The target is methylmalonyl-CoA mutase.

Target sequence: MSEKRIRVLVAKPGLDGHDRGAKVIAQALRDAGMEVVYTGLRQTPEQIVAAALQEDVDVVGMSILSGAHGTLFPEVVNLLREKGAGDVLVVGGGIIPDDDIPALKEAGVAEVFGPGTPLANVVQYIKDKLN

Starting binder sequence: SEYERQLRKDKKRIKKFQKELVEILEEEGPESPEVLIFASFLLDGVQSNHEKYPDDEEFKELVKLYKEIEKNFGKDPEKVRNLILEIKEKFVDN

In silico complex, binder last:
């Protein structure tokens, strides 16, 4: 009987030009035993959702520096829902201002992890939410 | 001016995250994956701010320091520690 590994799409929507944090978190999640696909820079919400569907991911994790998270993260949540994938867990990460987090959660982002959140806690949260 | 107001706001935001990096270093040590993760996001942030404010010497120096942290992570833990403590002394406690 094969063991199902958690599949995570790591994405950077918007116009950011720097992705060291995203690459590092993607590798850390791989080291923790997850299958991780990183989309690269400057993905539109439609591109992110298309990749999530094609890769049949359990989780979409997003980070952004440009400050457009208040628009782009809810758009990804809404598009997943429209495409019948509303059960995909959407999380945010990186350096997102604390004041912006409540609005993101209201829009359907399940959790926002600060960059100092222990990796074990991130992994456990994802496992708990997926059963 | 709006430029100067935004610059102060962005410096305050970066300073807050640098304080948090120092706390993670002190709690977890310079070999902790959380130190690398945090420093990598901060490198992204300081590079973006250096591009936004190219005349600001603080962001220019921070980019150099965070690049040195990345270069030395996993190779010279005490140098990583000392680089983060230099950031603290120059840009957090100041």
């Amino acid at each position: 009987m094969s063991e199902k590994r958690i599949r995570v799409l790591v994405a950077k929507p918007g116009l950011d030009g720097h992705d060291r944090g995203a690459k590092v978190i993607a590798q850390a999640l791989r080291d923790a035993g997850m299958e991780v696909v990183y989309t690269g820079l400057r993905q539109t919400p439609e591109q992110i959702v298309a990749a999530a569907l094609q890769e049949d991911v359990d989780v979409v994790g997003m980070s952004i520096l440009s400050g457009a998270h208040g628009t782009l993260f809810p758009e990804v949540v809404n598009l997943l829902r429209e495409k019948g994938a509303g059960d995909v867990l959407v999380v945010g990460g990186g350096i997102i201002p604390d004041d912006d987090i409540p609005a993101l959660k209201e829009a359907g982002v399940a959790e926002v992890f600060g960059p100092g959140t222990p990796l074990a806690n991130v992994v456990q949260y994802i496992k708990d939410k997926l059963n | 001016s709006e430029y100067e107001r935004q610059l102060r706001k962005d410096k305050k935001r970066i300073k807050k995250f640098q304080k948090e990096l120092v706390e993670i270093l002190e709690e977890e040590g310079p070999e902790s994956p959380e130190v690398l993760i945090f420093a990598s996001f901060l490198l992204d942030g300081v590079q973006s701010n250096h591009e936004k404010y190219p005349d600001d010497e603080e962001f220019k120096e921070l980019v150099k320091l965070y690049k040195e942290i990345e270069k030395n992570f996993g190779k010279d833990p005490e140098k990583v520690r000392n680089l983060i403590l230099e950031i603290k002394e120059k840009f957090v406690d100041n």

All structures and effects described here come from computational modelling and scoring of the interface, not from experiments.

The first mutant carries L36Y, in the binder's second helix, where leucine rests against the target's V24. It scores about level with the starting design, which remains the template, the best design so far and the base for the next edit. The tyrosine keeps the V24 contact and adds a hydrogen bond to the target's R20. An extra hydrogen bond need not pay off, since both partners must give up bonds to water to form it.

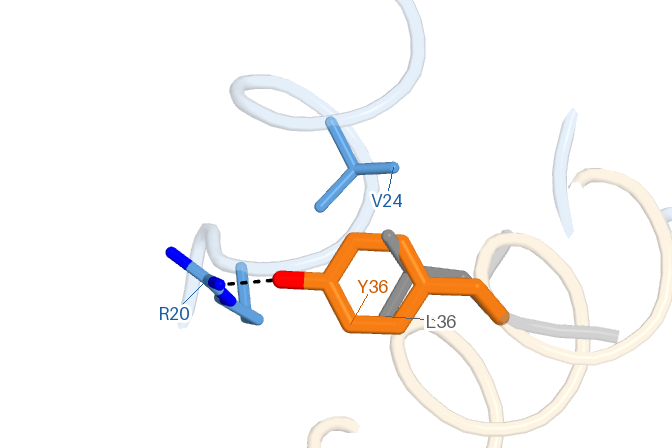
L36Y beside target R20 and V24, with the old side chain in gray, the new one in orange and the target's residues in blue. In every panel, a dashed line is a polar contact in that particular model; the discussion ignores those that don't recur across predictions.

F38A removes an aromatic ring in the second helix that lies against P115 and G116 in a target loop. Predicted affinity rises, and this mutant becomes the template. The alanine touches only P115, while the binder's R13 gains contact with the target's I95. The ring may have been too bulky for the binder to settle comfortably against this loop.

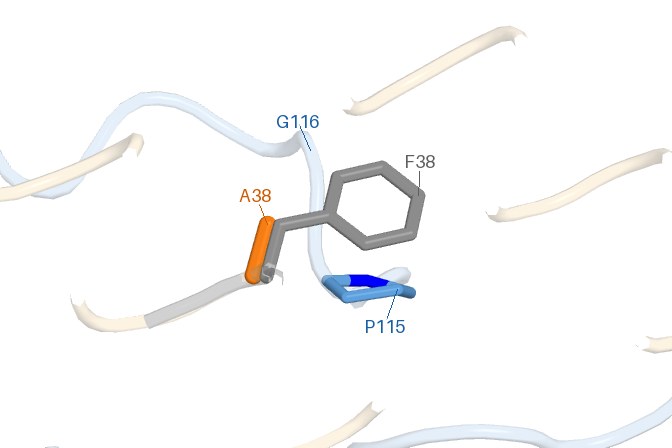
F38A, shown with target residues P115 and G116.

The next mutant combines I24Q and D44E. The binder's I24, in the first helix, touches the target's G116. D44, in the second, nestles against the target's H18, D19 and R20 and hydrogen-bonds to the backbone of R20 and G21. The pair scores far below the template and is dropped. Q24 forms a hydrogen bond to the G116 backbone, but E44 loses the aspartate's backbone bonds and touches only the target's L65. The longer side chain probably carries its carboxylate past the backbone NH groups that held it, although neither edit is tested alone.

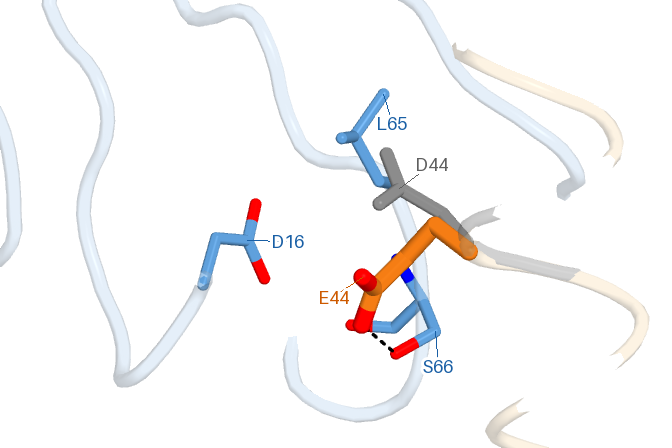
D44E near target D16, L65 and S66, with the old binder laid onto the new pose.

R13L replaces an arginine in the first helix that leans on the target's I95 and P97. The mutant scores above the template and takes its place. Leucine touches the same residues, while elsewhere the binder's E70 loses its close fit against the target's R20. Isoleucine and proline offer a nonpolar surface, which leucine can plausibly cover without the cost of drawing a charged group away from water.

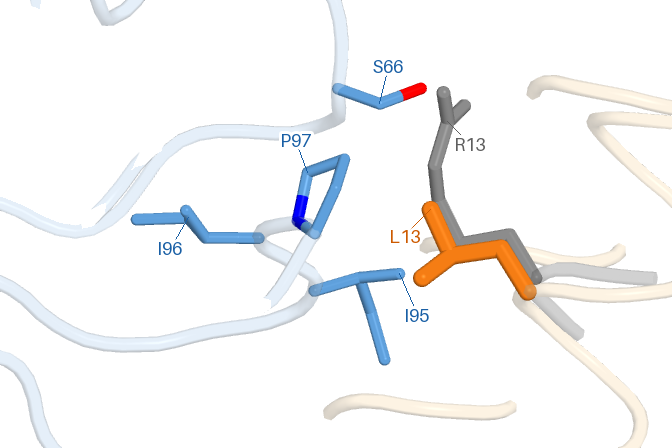
R13L among target residues S66, I95, I96 and P97.

Q47E and N49L are made together in the second helix. Q47 touches and hydrogen-bonds to the target's H18, whereas N49 has no lasting contact with the target. Predicted affinity falls, so neither edit is kept. E47 retains the H18 interactions and adds a salt bridge to the target's R20, L49 stays out of contact, and the binder's E51 no longer lies closely against H18. The new salt bridge does not ensure a gain, and this mutant alone cannot show which edit is responsible for the loss.

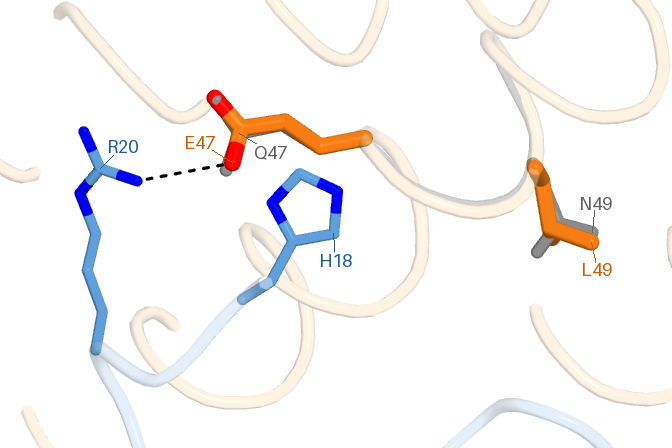
Q47E and N49L, with target H18 and R20.

Another pair joins A38S, at the alanine touching the target's P115, with E70D, at a third-helix glutamate that forms a salt bridge with the target's R20. This mutant scores above the template, and both edits are carried forward. S38 still touches P115, and D70 keeps the salt bridge while also fitting closely against R20. The shorter acid may hold the arginine more snugly, and serine keeps position 38 small, but the credit cannot be assigned to either edit.

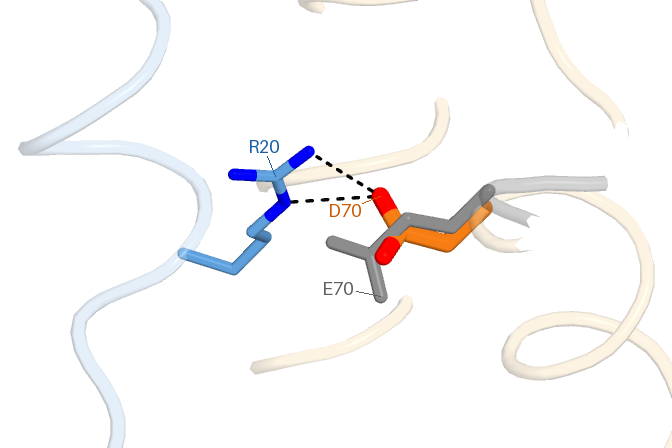
E70D next to the target's R20.

Q47E is now tried alone, putting a charge on the side chain that touches and hydrogen-bonds to the target's H18. Predicted affinity is essentially unchanged, and the template stays. Glutamate makes the same H18 contacts as glutamine, here without a salt bridge to R20. This points toward N49L as the trouble in the earlier pair, though the template has changed in between and position 49 has no target contacts to explain it.

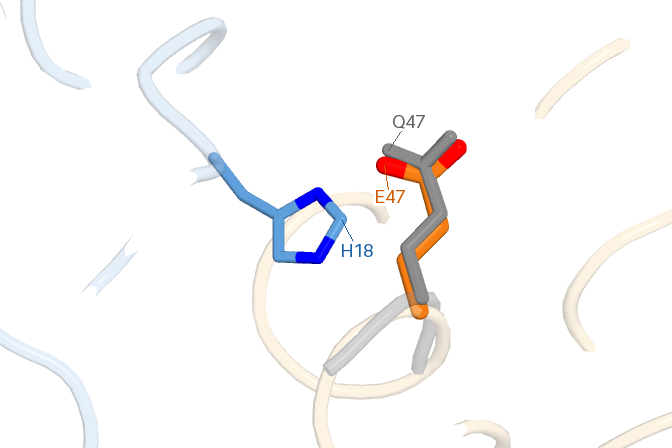
Q47E beside the target's H18.

F41W enlarges a ring in the second helix that sits among the target's G21, I25, G94, I95 and P115. The mutant scores below the template and is set aside. Tryptophan reaches the target's G93 and G114 and keeps most of the old contacts, but loses I95. Much of this pocket is lined by glycine backbone, with no side chains that could move aside, so the larger ring probably fits less well even as it reaches further.

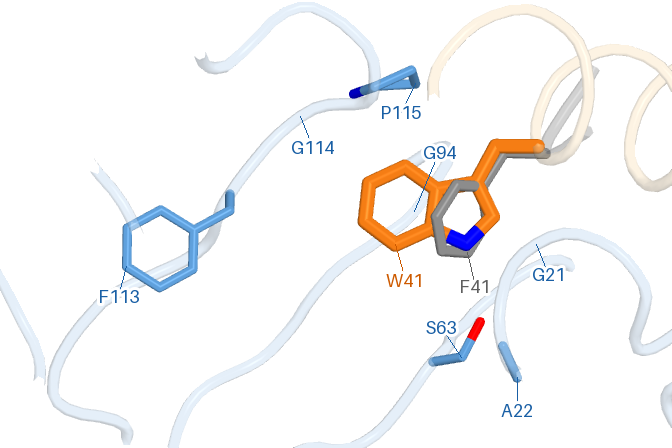
F41W surrounded by target G21, A22, S63, G94, F113, G114 and P115.

One helical turn away, I37V trims a carbon from an isoleucine that meets V24 and I25 on a target helix. Predicted affinity drops, and the template keeps its isoleucine. Valine holds on to V24 and touches the target's L119, but no longer reaches I25. The smaller side chain likely leaves this hydrophobic patch incompletely filled.

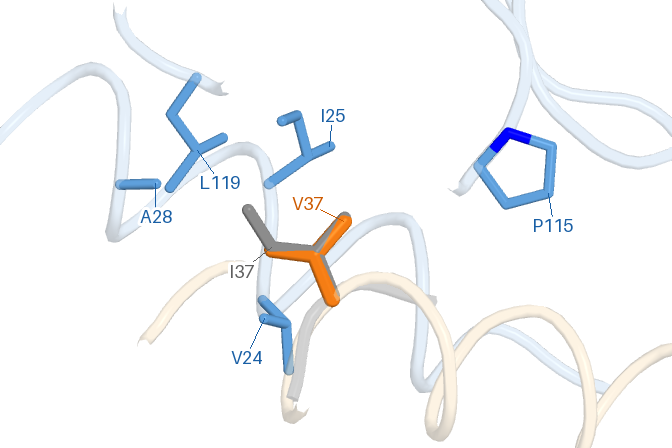
I37V with target V24, I25, A28, P115 and L119.

E34N alters a residue near the start of the second helix, where glutamate lies against the target's P118 and hydrogen-bonds to the backbone of L119. The result is a rise in predicted affinity, making this the new template. Asparagine preserves both interactions. Around it, the binder's I37 gains contact with L119, while S38 loses the target's P115 and F41 loses the target's I95. A shorter, neutral side chain may make the same backbone bond at a lower cost in shed water, and may let the helix sit a little differently.

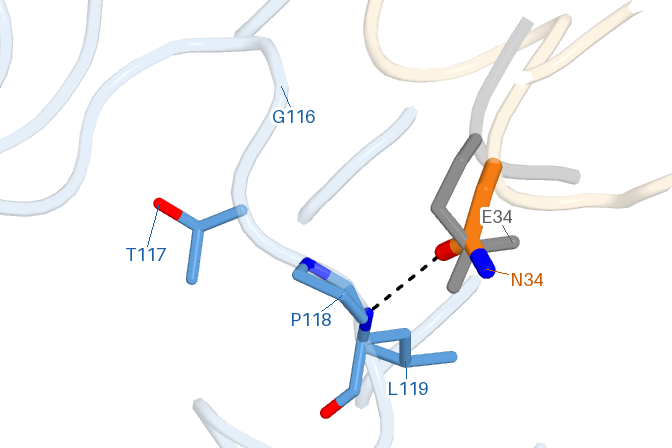
E34N along target residues G116, T117, P118 and L119.

I37L moves the branch point of a side chain that now touches the target's V24, I25 and L119. This mutant scores below the template and is not kept. Leucine maintains contact with V24 and I25 but loses L119, and the binder's F41 parts from I25. Since leucine and isoleucine are the same size, shape appears to matter here, in addition to the reach that valine lacks.

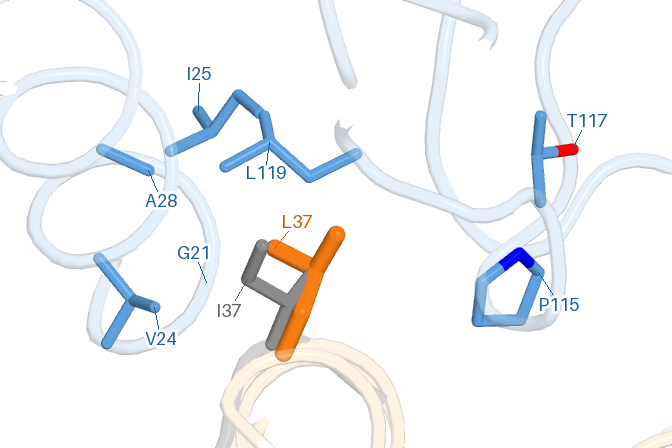
I37L amid target G21, V24, I25, A28, P115, T117 and L119.

L36K puts a positive charge in place of the leucine resting on the target's V24. Predicted affinity hardly moves, and the template is retained. Lysine still touches V24, although it brings its charge near the like charge of the target's R20. Its flexible chain may supply enough nonpolar contact while surrounding water softens the repulsion.

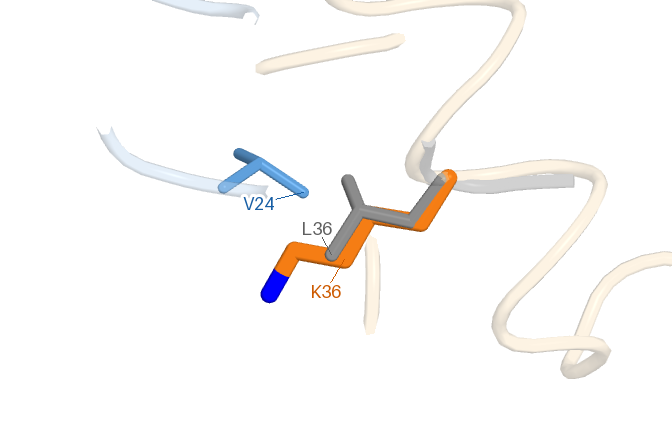
L36K next to the target's V24.

E51D shortens an acid further along the second helix, one that lies against the target's H18 and hydrogen-bonds to it. The mutant scores on a par with the template, so glutamate stays. Aspartate keeps the hydrogen bond but gives up the close fit, which suggests that this snug contact with H18 contributes little by itself.

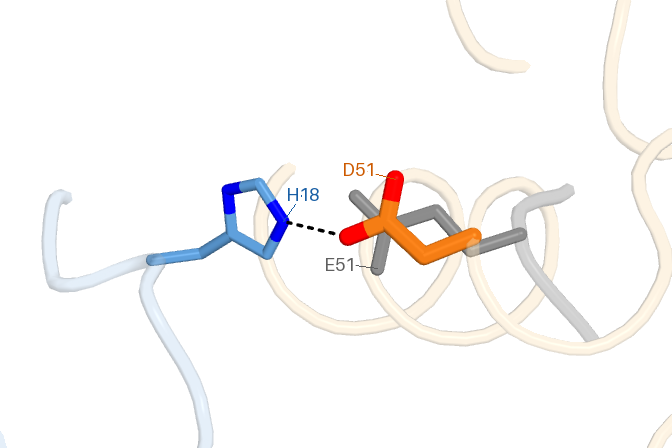
E51D, shown with the target's H18.

L13Y places an aromatic ring where the binder's leucine covers the target's I95 and P97. Predicted affinity falls, and leucine is retained. The tyrosine touches P97 but loses I95. Taken with the earlier arginine, this suggests that the site prefers a compact nonpolar side chain to a longer one with a polar tip.

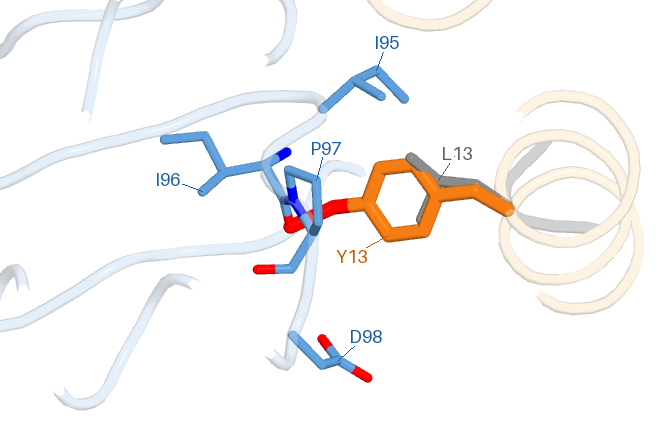
L13Y beside target I95, I96, P97 and D98.

Q47E is tried again on the template that now includes N34, where the glutamine still touches and hydrogen-bonds to the target's H18. Mutant and template score about alike, and the edit is not adopted. E47 keeps both interactions, while the binder's E51 loses its close fit against H18. The histidine seems to accept either an amide or a carboxylate as its partner.

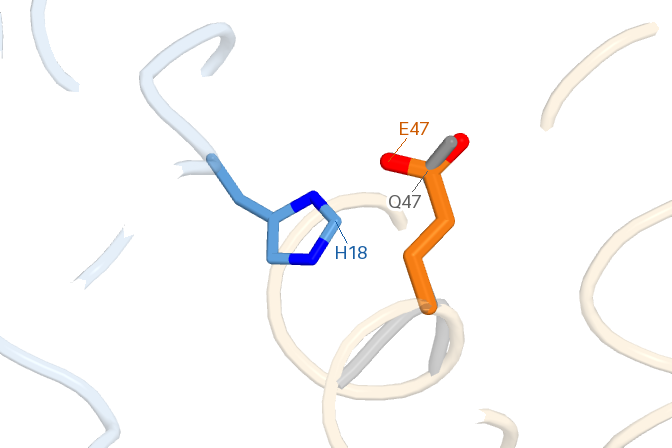
Q47E and target residue H18.

F41G removes the whole side chain that sits among the target's G21, I25, G94 and P115. Predicted affinity falls steeply, and the template stands. Glycine only grazes the target's I95 and P115, and the binder shifts its position. Its S40 loses the target's R20 and V24, its L43 moves from R20 to H18, and its L36 and I37 pick up R20 and G21, respectively. The ring probably anchors the whole arrangement, and glycine may also make the helix less stable.

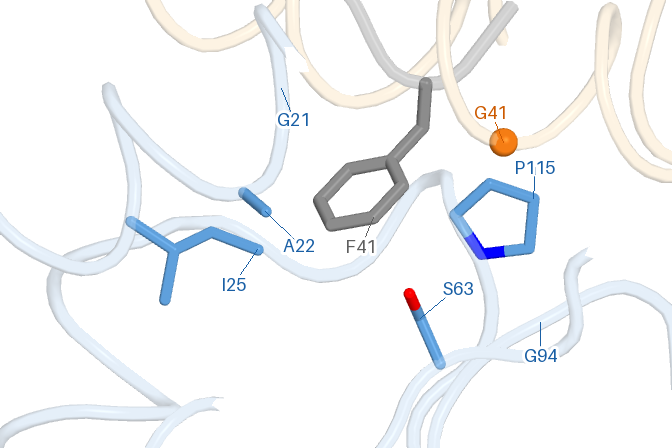
F41G among target G21, A22, I25, S63, G94 and P115.

L36Y returns on the current template, again replacing the leucine that touches the target's V24. There is no appreciable change in predicted affinity, and leucine stays. Tyrosine once more contacts V24 and hydrogen-bonds to the target's R20, while the binder's I37 loses touch with V24. With leucine, lysine and tyrosine all faring similarly, position 36 looks like a tolerant edge of the interface.

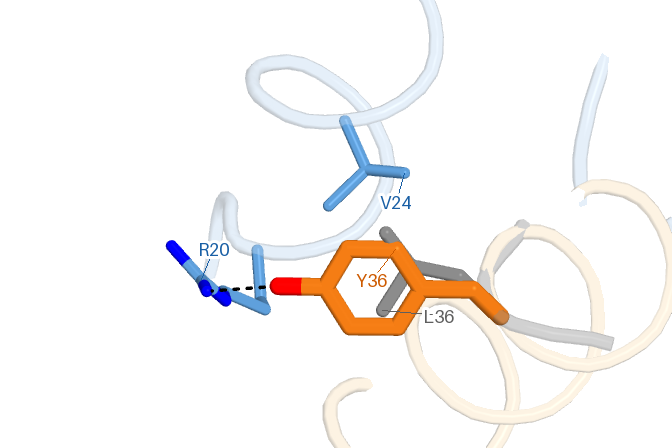
L36Y, shown with target R20 and V24.

The best design overall is the template carrying R13L, E34N, F38S (by way of alanine) and E70D. It scores far above the starting design, and its interface is predicted with confidence.

Final binder sequence: SEYERQLRKDKKLIKKFQKELVEILEEEGPESPNVLISASFLLDGVQSNHEKYPDDEEFKELVKLYKEIDKNFGKDPEKVRNLILEIKEKFVDN

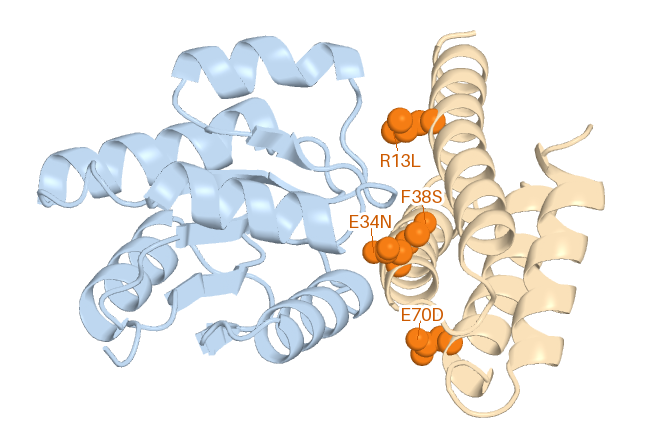
The whole final complex, with the target in pale blue, the binder in pale orange and the side chains that differ from the start as orange spheres.

Against this target, the predictions favor a helix with a closely fitted hydrophobic center. Binder position 41 needs a ring the size of phenylalanine to sit among the target's G21, I25, G94 and P115, and position 37 does best with isoleucine against the target's V24, I25 and L119. From the first helix, leucine at 13 suits the target's I95 and P97. The binder's F17 also touches I95, and its K16 forms a salt bridge with the target's D98, though neither is varied here.

Around that center, the predictions favor short polar side chains. Aspartate at 44 hydrogen-bonds to the target backbone at R20 and G21, asparagine at 34 does so at L119, and aspartate at 70 pairs with the charge of R20. The evidence for positions 44 and 70 comes only from paired edits. Position 38 is better small than aromatic, while 36, 47 and 51 accept the single edits tried without clear gain or loss.

The edits to avoid, according to these predictions, are those that remove or enlarge the ring at 41, shorten or rebranch the isoleucine at 37, or put a long, polar-tipped residue at 13. Lengthening the aspartate at 44 and placing leucine at 49 are probably unfavorable as well.